Changes to a minibinder against bacteriochlorophyll 4-vinyl reductase

The target is bacteriochlorophyll 4-vinyl reductase from Marivita, possibly a single domain of it.

Target sequence: MILPIHEVLETYAGAEERDRIFQEAGLKFLPSPQDPVRERLVAQLHQGIRRDLPEIWRDIMVTAGEKAAQVVLDYRLDASARDLLRRLPWSLATWMLVRTTTQSAWTFSGSGDFRVLRTSMLEISNNPVTRSETSDVPVCLFQQTVLENVFARAVDIRLRCQETQCCAAGGESCRFELSMA

Starting binder sequence: MNRLELFLEAFEAFLLFMEMNDYGNPEEDVLEFIERIRDYLDEDDDDDDDEAVEDFLDKLESGVKEAEKKGDEGSLLELLEKFIKRLKRYLKRA

This is the structural model for those sequences.
């Protein structure tokens, strides 16, 4: 989903800089919510933001991820389902919710493979967002933020999500660990 | 919430999520749920309430495996409905 990033990038960097970054990524038009977007273009967008806006890219990705998480909750998980999950111990509720994630584009894995390694550990193999990128640190802050906010809002507000392994940082895959604050 | 009440809540939530998400093999989904509950109970210290939950889990597991052998999805749904009624009746007595 690139629409939350489009909005947030304008807020943080202005419309002119947003348009330039989108054009350099190959995104001349704003696609409709149901249109497929080539994952190479999505990857180039993420990488362009990190490259061109090194001082604020984290803020952009966190804010955009929060907005994307709300879209996921609105369309994939209604209030009554969330109420049921909140009454359970977080480990059981998390397990139930992670079972739905393999069937959903809301993981933002594209052609990558989303897997649940165990209830507290989620994995994206061949993650398109990190394609052809090298970094000293994990860089999948958008995906991390979406996961954290979906689980926090649907299961337990104390849940945190941290990328503990990243393809861009030399890992075999991107791994995200869920834990309680 | 005692262990049996937790089990009932978790089971009802699980059935809702199974219905919302059209997974391909409901017998396997229920068996996996049983194992997840067992894992959760093992993470806590031994508790007398765990014996009752384990007994219900054993009975549910046996029933699901019998329904799987028949290959009749109607048998599984009937089993799940009867099991929830039995569990609720037991909790009302306690």
């Amino acid at each position: 989903m690139i629409l939350p990033i489009h909005e947030v990038l304008e807020t943080y960097a202005g419309a002119e800089e947003r348009d330039r970054i989108f054009q350099e990524a190959g995104l001349k038009f704003l696609p409709s919510p149901q249109d497929p977007v080539r994952e190479r273009l999505v990857a180039q967008l993420h990488q362009g933001i990190r490259r061109d806006l090194p001082e604020i890219w984290r803020d952009i990705m966190v804010t955009a991820g929060e907005k994307a998480a709300q879209v996921v909750l609105d369309y994939r998980l209604d209030a009554s389902a969330r109420d049921l999950l909140r009454r359970l111990p977080w480990s059981l509720a998390t397990w139930m919710l992670v079972r739905t994630t393999t069937q959903s584009a809301w993981t933002f894995s594209g052609s990558g493979d989303f897997r649940v390694l165990r209830t507290s550990m989620l994995e994206i193999s061949n993650n398109p967002v990190t394609r052809s990128e090298t970094s000293d640190v994990p860089v999948c802050l958008f995906q991390q933020t979406v996961l954290e906010n979906v689980f926090a809002r649907a299961v337990d507000i104390r849940l945190r999500c941290q990328e503990t392994q990243c393809c861009a940082a030399g890992g075999e895959s991107c791994r995200f660990e869920l834990s309680m604050a | 919430m005692n262990r049996l009440e937790l089990f009932l809540e978790a089971f009802e939530a699980f059935l809702l999520f199974m219905e919302m998400n059209d997974y391909g093999n409901p017998e396997e989904d229920v068996l996996e749920f049983i194992e997840r509950i067992r894992d959760y109970l093992d993470e806590d210290d031994d508790d007398d309430d765990d014996e009752a939950v384990e007994d219900f889990l054993d009975k549910l597991e046996s029933g699901v495996k019998e329904a799987e052998k028949k290959g009749d999805e109607g048998s599984l749904l009937e089993l799940l409905e009867k099991f929830i009624k039995r569990l609720k009746r037991y909790l009302k007595r306690a």

All structures here are computer models, and every effect on binding is predicted from them, not measured.

Round 1 tries Y23P/F33L on the starting binder, and the predicted binding call is a loss. The binder's loop residue Tyr23 only grazes target Arg99 and Gln103, and proline makes no lasting contact. In helix 2, Leu33 rests on target Trp95 as phenylalanine did. Nearby, binder Glu32 trades its salt bridge to Arg99 for a hydrogen bond to Trp95. Both changes are dropped.

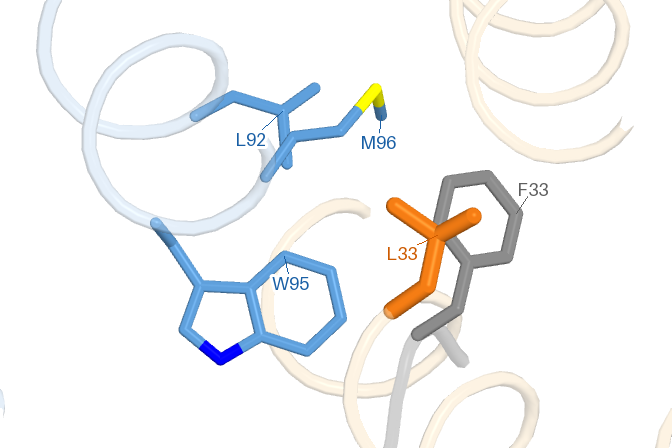
F33L beside target Leu92, Trp95 and Met96, with the old side chain gray, the new one orange and target residues blue. These views use one predicted model apiece and draw its polar contacts as dashes; only those that persist from model to model count as bonds in the text.

Round 2 tries E9I/F17I, both in helix 1, and the thing to know is that the pair strengthens the modelled interaction. Glu9 gives up a salt bridge to target Arg87, while isoleucine lies against Leu84, Arg87 and Leu88. Ile17 keeps phenylalanine's contacts with target Leu77, Leu85 and Thr100, exchanging Ala81 for Met96. Branched hydrocarbon side chains plausibly suit this leucine-rich surface, though neither change is tested alone. This becomes the best design so far.

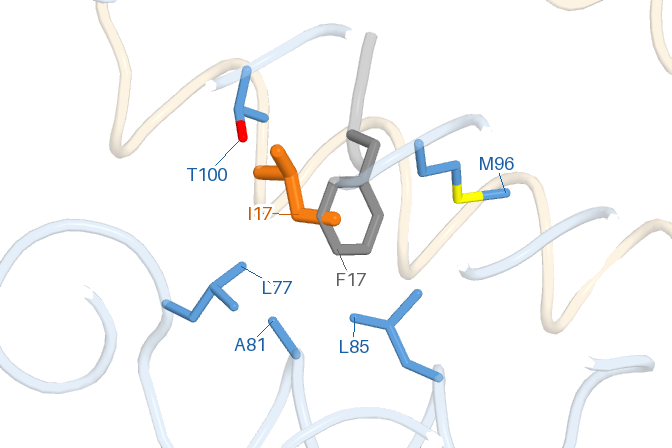
F17I among target Leu77, Ala81, Leu85, Met96 and Thr100.

In round 3, with E32K/F33L, the predicted association seems to improve. Leu33 keeps its contacts with target Trp95 and Met96. Lys32 stays on Trp95 but replaces a salt bridge to Arg99 with a close like charge, which is hard to read as a benefit. The gain may come from the binder's loop, where Asn21 now hydrogen bonds to target Trp106, and Gly24 and Asn25 make backbone hydrogen bonds with target Gln103. Both changes are carried forward.

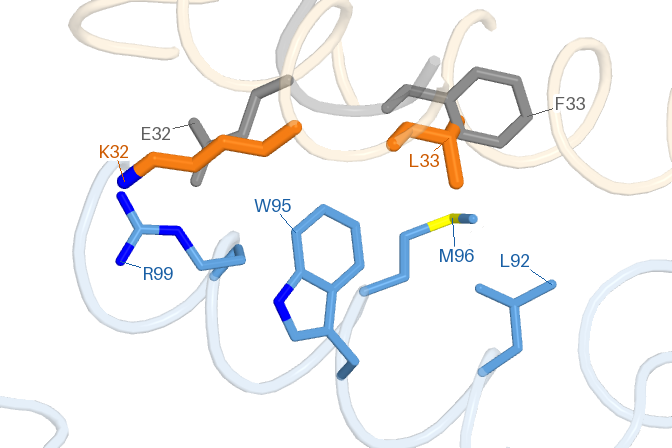
E32K/F33L near target Trp95, Met96 and Arg99.

Round 4 tries Y23Q/N25S in that loop, and computed binding is much weaker than for the best design so far. Tyr23 had lain against target Thr100 and Gln103, and the backbone of Asn25 had bonded to Gln103. Neither replacement holds a contact, and the hydrogen bonds from binder Asn21 to Trp106 and Gly24 to Gln103 also go. The loop's contacts appear to depend on one another. The pair is discarded.

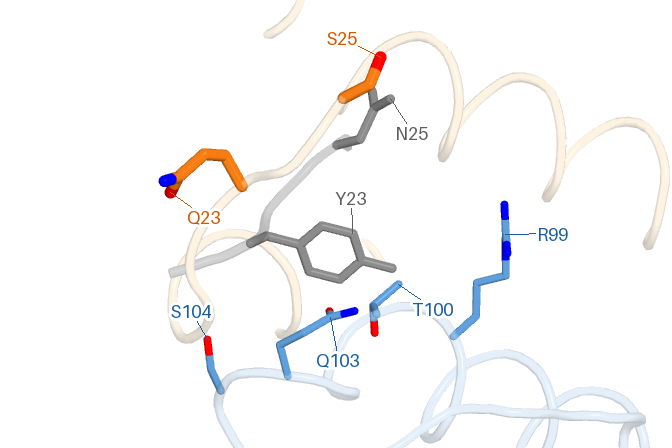
Y23Q/N25S near target Thr100, Gln103 and Ser104.

In round 5, the predicted call for N21E/R36K is a large loss. Asn21 had hydrogen bonded to target Trp106 and the backbone of Arg76, while Arg36 in helix 2 lay on target Leu92 and Trp95. The binder now docks differently, with Glu21 bonding to target Thr119 and Lys36 to the backbone of Arg87. A longer, charged residue may not fit the asparagine's site. Neither change is kept.

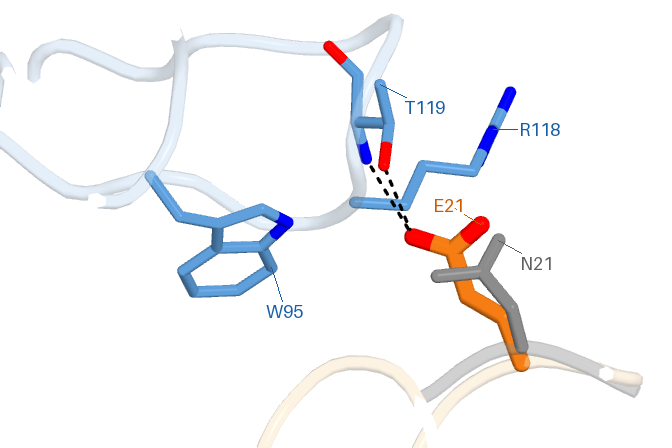
N21E with target Trp95, Arg118 and Thr119, the old binder laid onto the new pose.

Round 6 tries M20L/N21G, which greatly weakens the modelled interaction. Met20, at the end of helix 1, had reached across target Arg76, Leu77 and Asp78. The pose changes again, putting Leu20 on target Trp95 and leaving Gly21 without a steady partner. Glycine has no side chain to make asparagine's hydrogen bonds, so the pair may remove an anchor that orients the binder. It is set aside.

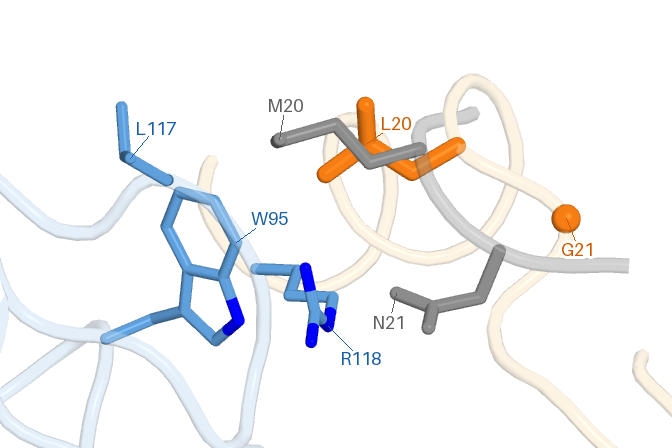
M20L/N21G with target Trp95, Leu117 and Arg118, the old binder laid onto the new pose.

In round 7, with I17F/Y40M, the computed association seems to deteriorate. The restored Phe17 touches the same target residues as isoleucine: Leu77, Leu85, Met96 and Thr100. In helix 2, Tyr40 had brushed target Pro89, and methionine brushes Leu92. Binder Asn21 loses some packing against Arg76, but these small differences do not clearly explain the result. Ile17 and Tyr40 stay.

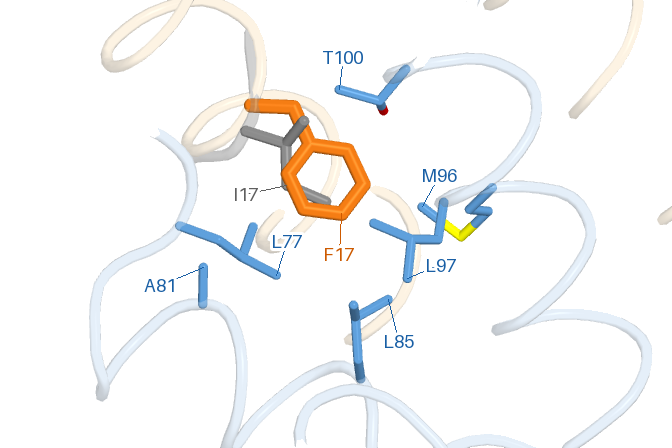
I17F among target Leu77, Leu85, Met96 and Thr100.

Round 8 tries L6Y/D29E/Y40Q, and predicted binding is about the same. Tyr6 in helix 1 sits on target Pro89 as leucine did. Glu29 in helix 2 keeps aspartate's salt bridge to target Arg99 and reaches Gln103, while Gln40 gives up a faint touch on Pro89. The main contacts survive, and gains and losses elsewhere may cancel. The best design so far is unchanged.

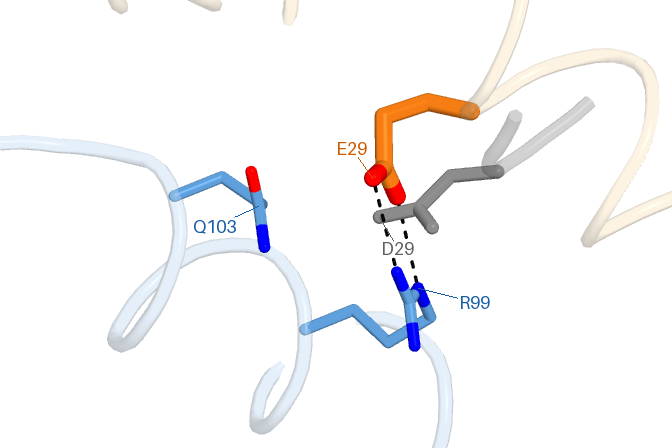
D29E beside target Arg99 and Gln103.

In round 9, the predicted call for E12P/N25P is a large loss. Glu12 had only skimmed target Leu84, and Asn25 had made a backbone hydrogen bond to target Gln103. The variant has no reliable docked arrangement, so its contacts cannot be read. Proline lacks a backbone NH and restricts the chain, which could disrupt helix 1 at position 12, the loop at 25, or both. The prolines are rejected.

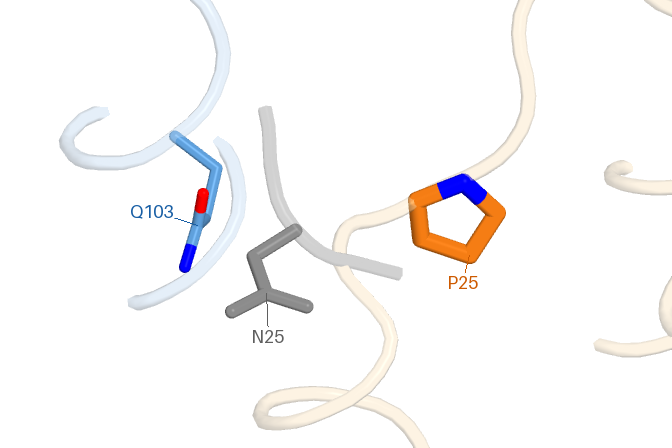
N25P near target Gln103, the variant laid onto the earlier design's pose.

Round 10 tries F7L/D29F/D42R, and the set strengthens the modelled interaction. Binder positions 7 and 42 have no steady target contact before or after. Position 29 loses its salt bridge to target Arg99, but the new ring lies against Trp95, Met96 and Arg99. Covering this largely nonpolar patch is the likeliest source of the gain, although it is not isolated. Binder Tyr23 also gains a hydrogen bond to target Thr100, and Met20 reaches Tyr75. All three changes enter the best design so far.

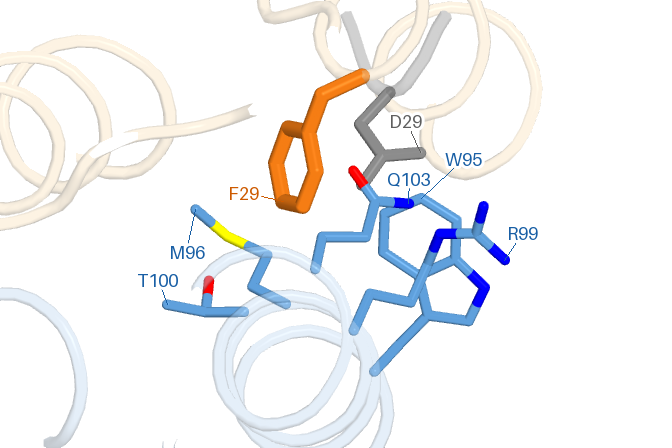
D29F beside target Trp95, Met96 and Arg99.

In round 11, with E12Q/N21L, the predicted association seems to deteriorate. Gln12 skims target Leu84 just as glutamate did. Leucine is close to asparagine in size but cannot make its side-chain hydrogen bonds: the links to target Arg76 and Trp106 vanish, and Leu21 rests on Thr100. Binder Tyr23 loses its own hold on Thr100. The lost polar network probably accounts for the decline, and the pair is dropped.

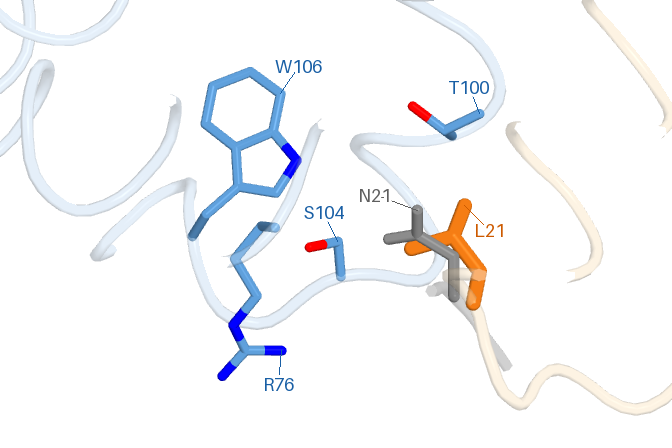
N21L among target Arg76, Thr100, Ser104 and Trp106.

Round 12 tries I9K/M20I/Y40F, and computed binding is weaker. Lys9 retains contact with target Leu84, Arg87 and Leu88 but brings a positive charge to those leucines and the arginine. Ile20 keeps target Arg76 and Asp78 while losing Tyr75 and Leu77, perhaps for lack of methionine's reach. Phe40 sits on Pro89 as tyrosine did. Either of the first two changes could be responsible, and none is kept.

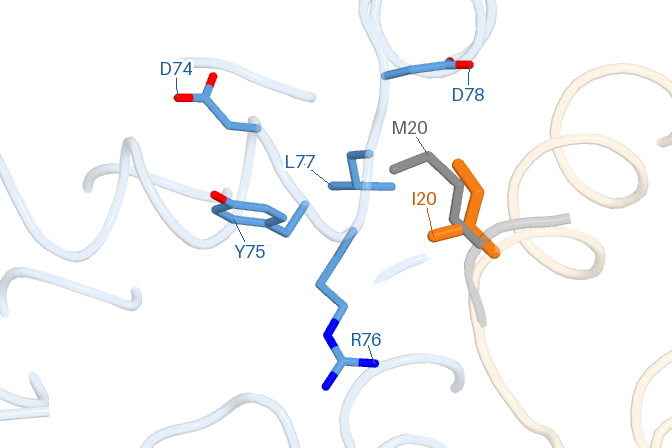
M20I along target Tyr75, Arg76, Leu77 and Asp78.

In round 13, the predicted call for A13L/L33Q/R36V is a large loss. Ala13 in helix 1 had touched target Leu84, and leucine adds Ala81, Leu85 and Met96. Gln33 leaves target Trp95 and hydrogen bonds to Thr100 and the backbone of Met96, while Val36 keeps Trp95 and adds Arg99. Despite these additions, binder Ala10 loses Leu88 and Ile17 loses Leu85. Crowding at 13 or burial of a polar group at 33 may be the cost. The set is discarded.

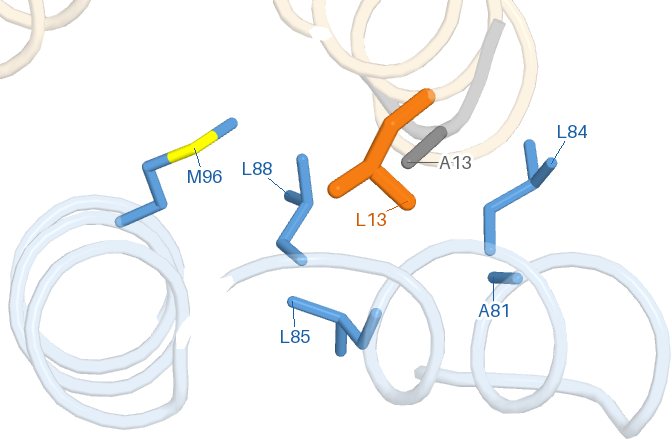
A13L among target Ala81, Leu84, Leu85 and Met96.

Round 14 tries N21D/Y23R, which weakens the modelled interaction. Aspartate has nearly the shape of asparagine, yet it loses the bonds to target Arg76 and Trp106 and only grazes Thr100. Its side chain cannot donate a hydrogen bond, which may matter here. Arg23 bonds to target Thr102, abandoning tyrosine's contacts with Thr100 and Gln103. Asn21 and Tyr23 are retained.

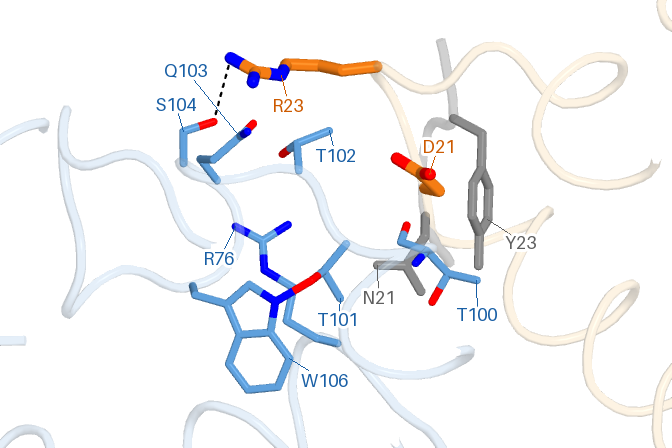
N21D/Y23R near target Arg76, Thr100, Thr102, Gln103 and Trp106.

In round 15, with A10I/K32M, the predicted association seems to hold. Ile10 in helix 1 keeps alanine's contact with target Leu88 and adds Met96, though binder Phe29 loses Met96. Met32 stays on target Trp95 and removes the like charge beside Arg99. These apparent advantages bring no clear gain, so the best design so far stands.

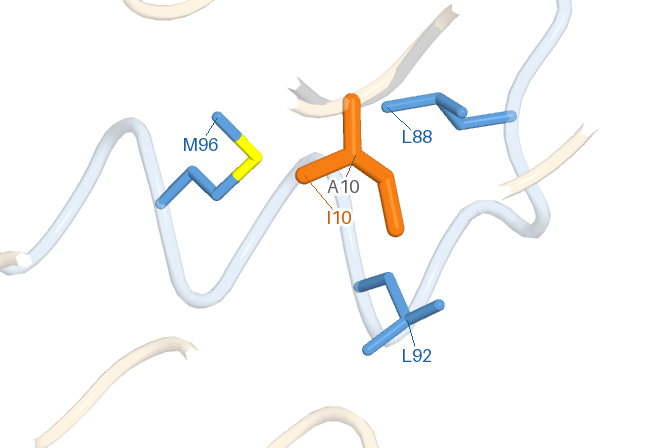
A10I near target Leu88, Leu92 and Met96.

Round 16 tries N21M/Y40A, and computed binding is much weaker. Like leucine before it, Met21 settles on target Thr100 without the hydrogen bonds to Arg76 and Trp106, and binder Tyr23 loses its bond to Thr100. Ala40 no longer reaches target Pro89, and binder Leu6 loses Leu92. Loosening both ends of the interface together may explain the size of the drop. Neither change is carried on.

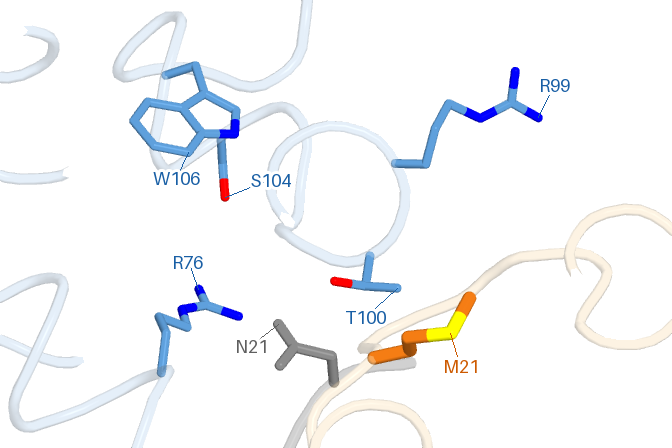
N21M among target Arg76, Thr100, Ser104 and Trp106.

In round 17, the predicted call for D22N/F29H/R36K is a loss. The loop residue Asp22 had brushed target Gln103 and Ser104, and asparagine has no stable contact. Lys36 stays on target Trp95. His29 hydrogen bonds to Arg99 but gives up phenylalanine's packing on Trp95, Met96 and Arg99, again suggesting that this patch favors nonpolar cover over a polar link. The set is dropped.

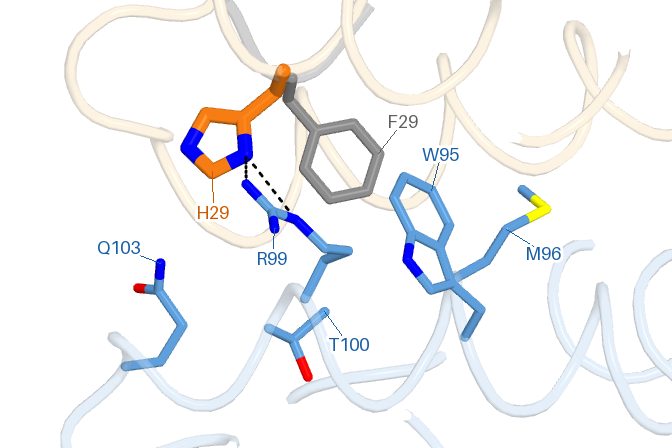
F29H beside target Trp95, Met96 and Arg99.

Round 18 tries A10I/E12R, which leaves the modelled interaction essentially alone. Ile10 again adds target Met96 to its contact with Leu88. Arg12 lies more fully on target Leu84 than glutamate did, but places a positive charge near Arg87, possibly offsetting the extra packing. The pair is not adopted.

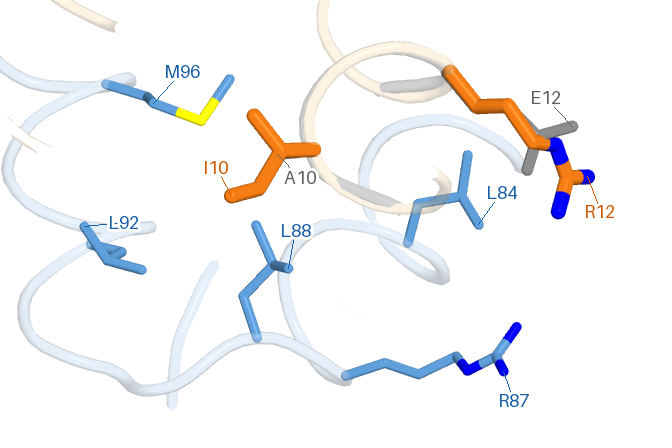
A10I/E12R near target Leu84, Arg87, Leu88 and Met96.

The best design overall comes from round 10 and carries F7L/E9I/F17I/D29F/E32K/F33L/D42R. Its interface is modelled with confidence, and it is predicted to bind far better than the starting binder.

Final binder sequence: MNRLELLLIAFEAFLLIMEMNDYGNPEEFVLKLIERIRDYLREDDDDDDDEAVEDFLDKLESGVKEAEKKGDEGSLLELLEKFIKRLKRYLKRA

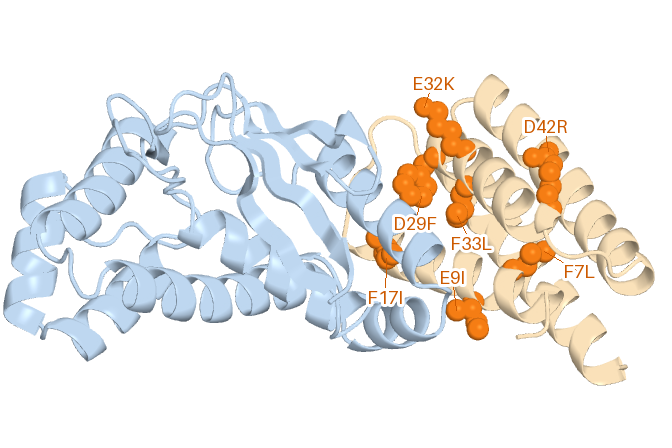
The final complex, with the target pale blue, the binder pale orange and the side chains that differ from the start as orange spheres.

For this target, the predictions favor a nonpolar face on two helices with a polar anchor between them, though every position is judged from combined changes. On binder helix 1, they favor isoleucine at 9 against target Leu84, Arg87 and Leu88, isoleucine at 17 against Leu77 and Leu85, a small residue at 13, and methionine at 20 along Tyr75 to Asp78. On helix 2, they favor hydrophobic Phe29 and Leu33 over target Trp95 and Met96, with Arg36 on Trp95 and Leu6, Ile37 and Tyr40 covering the Pro89 and Leu92 end.

In the binder's loop, the predictions favor Asn21, hydrogen bonded to target Arg76 and Trp106, and Tyr23 on Thr100 and Gln103. Every variant replacing either one fares worse. Binder positions 10 and 32 appear more tolerant, and the starting salt bridges to target Arg87 and Arg99 appear dispensable. The predictions argue against putting proline in helix 1 or the loop, placing histidine at 29 or glutamine at 33 on the nonpolar patch, and adding bulk merely to touch more of the target.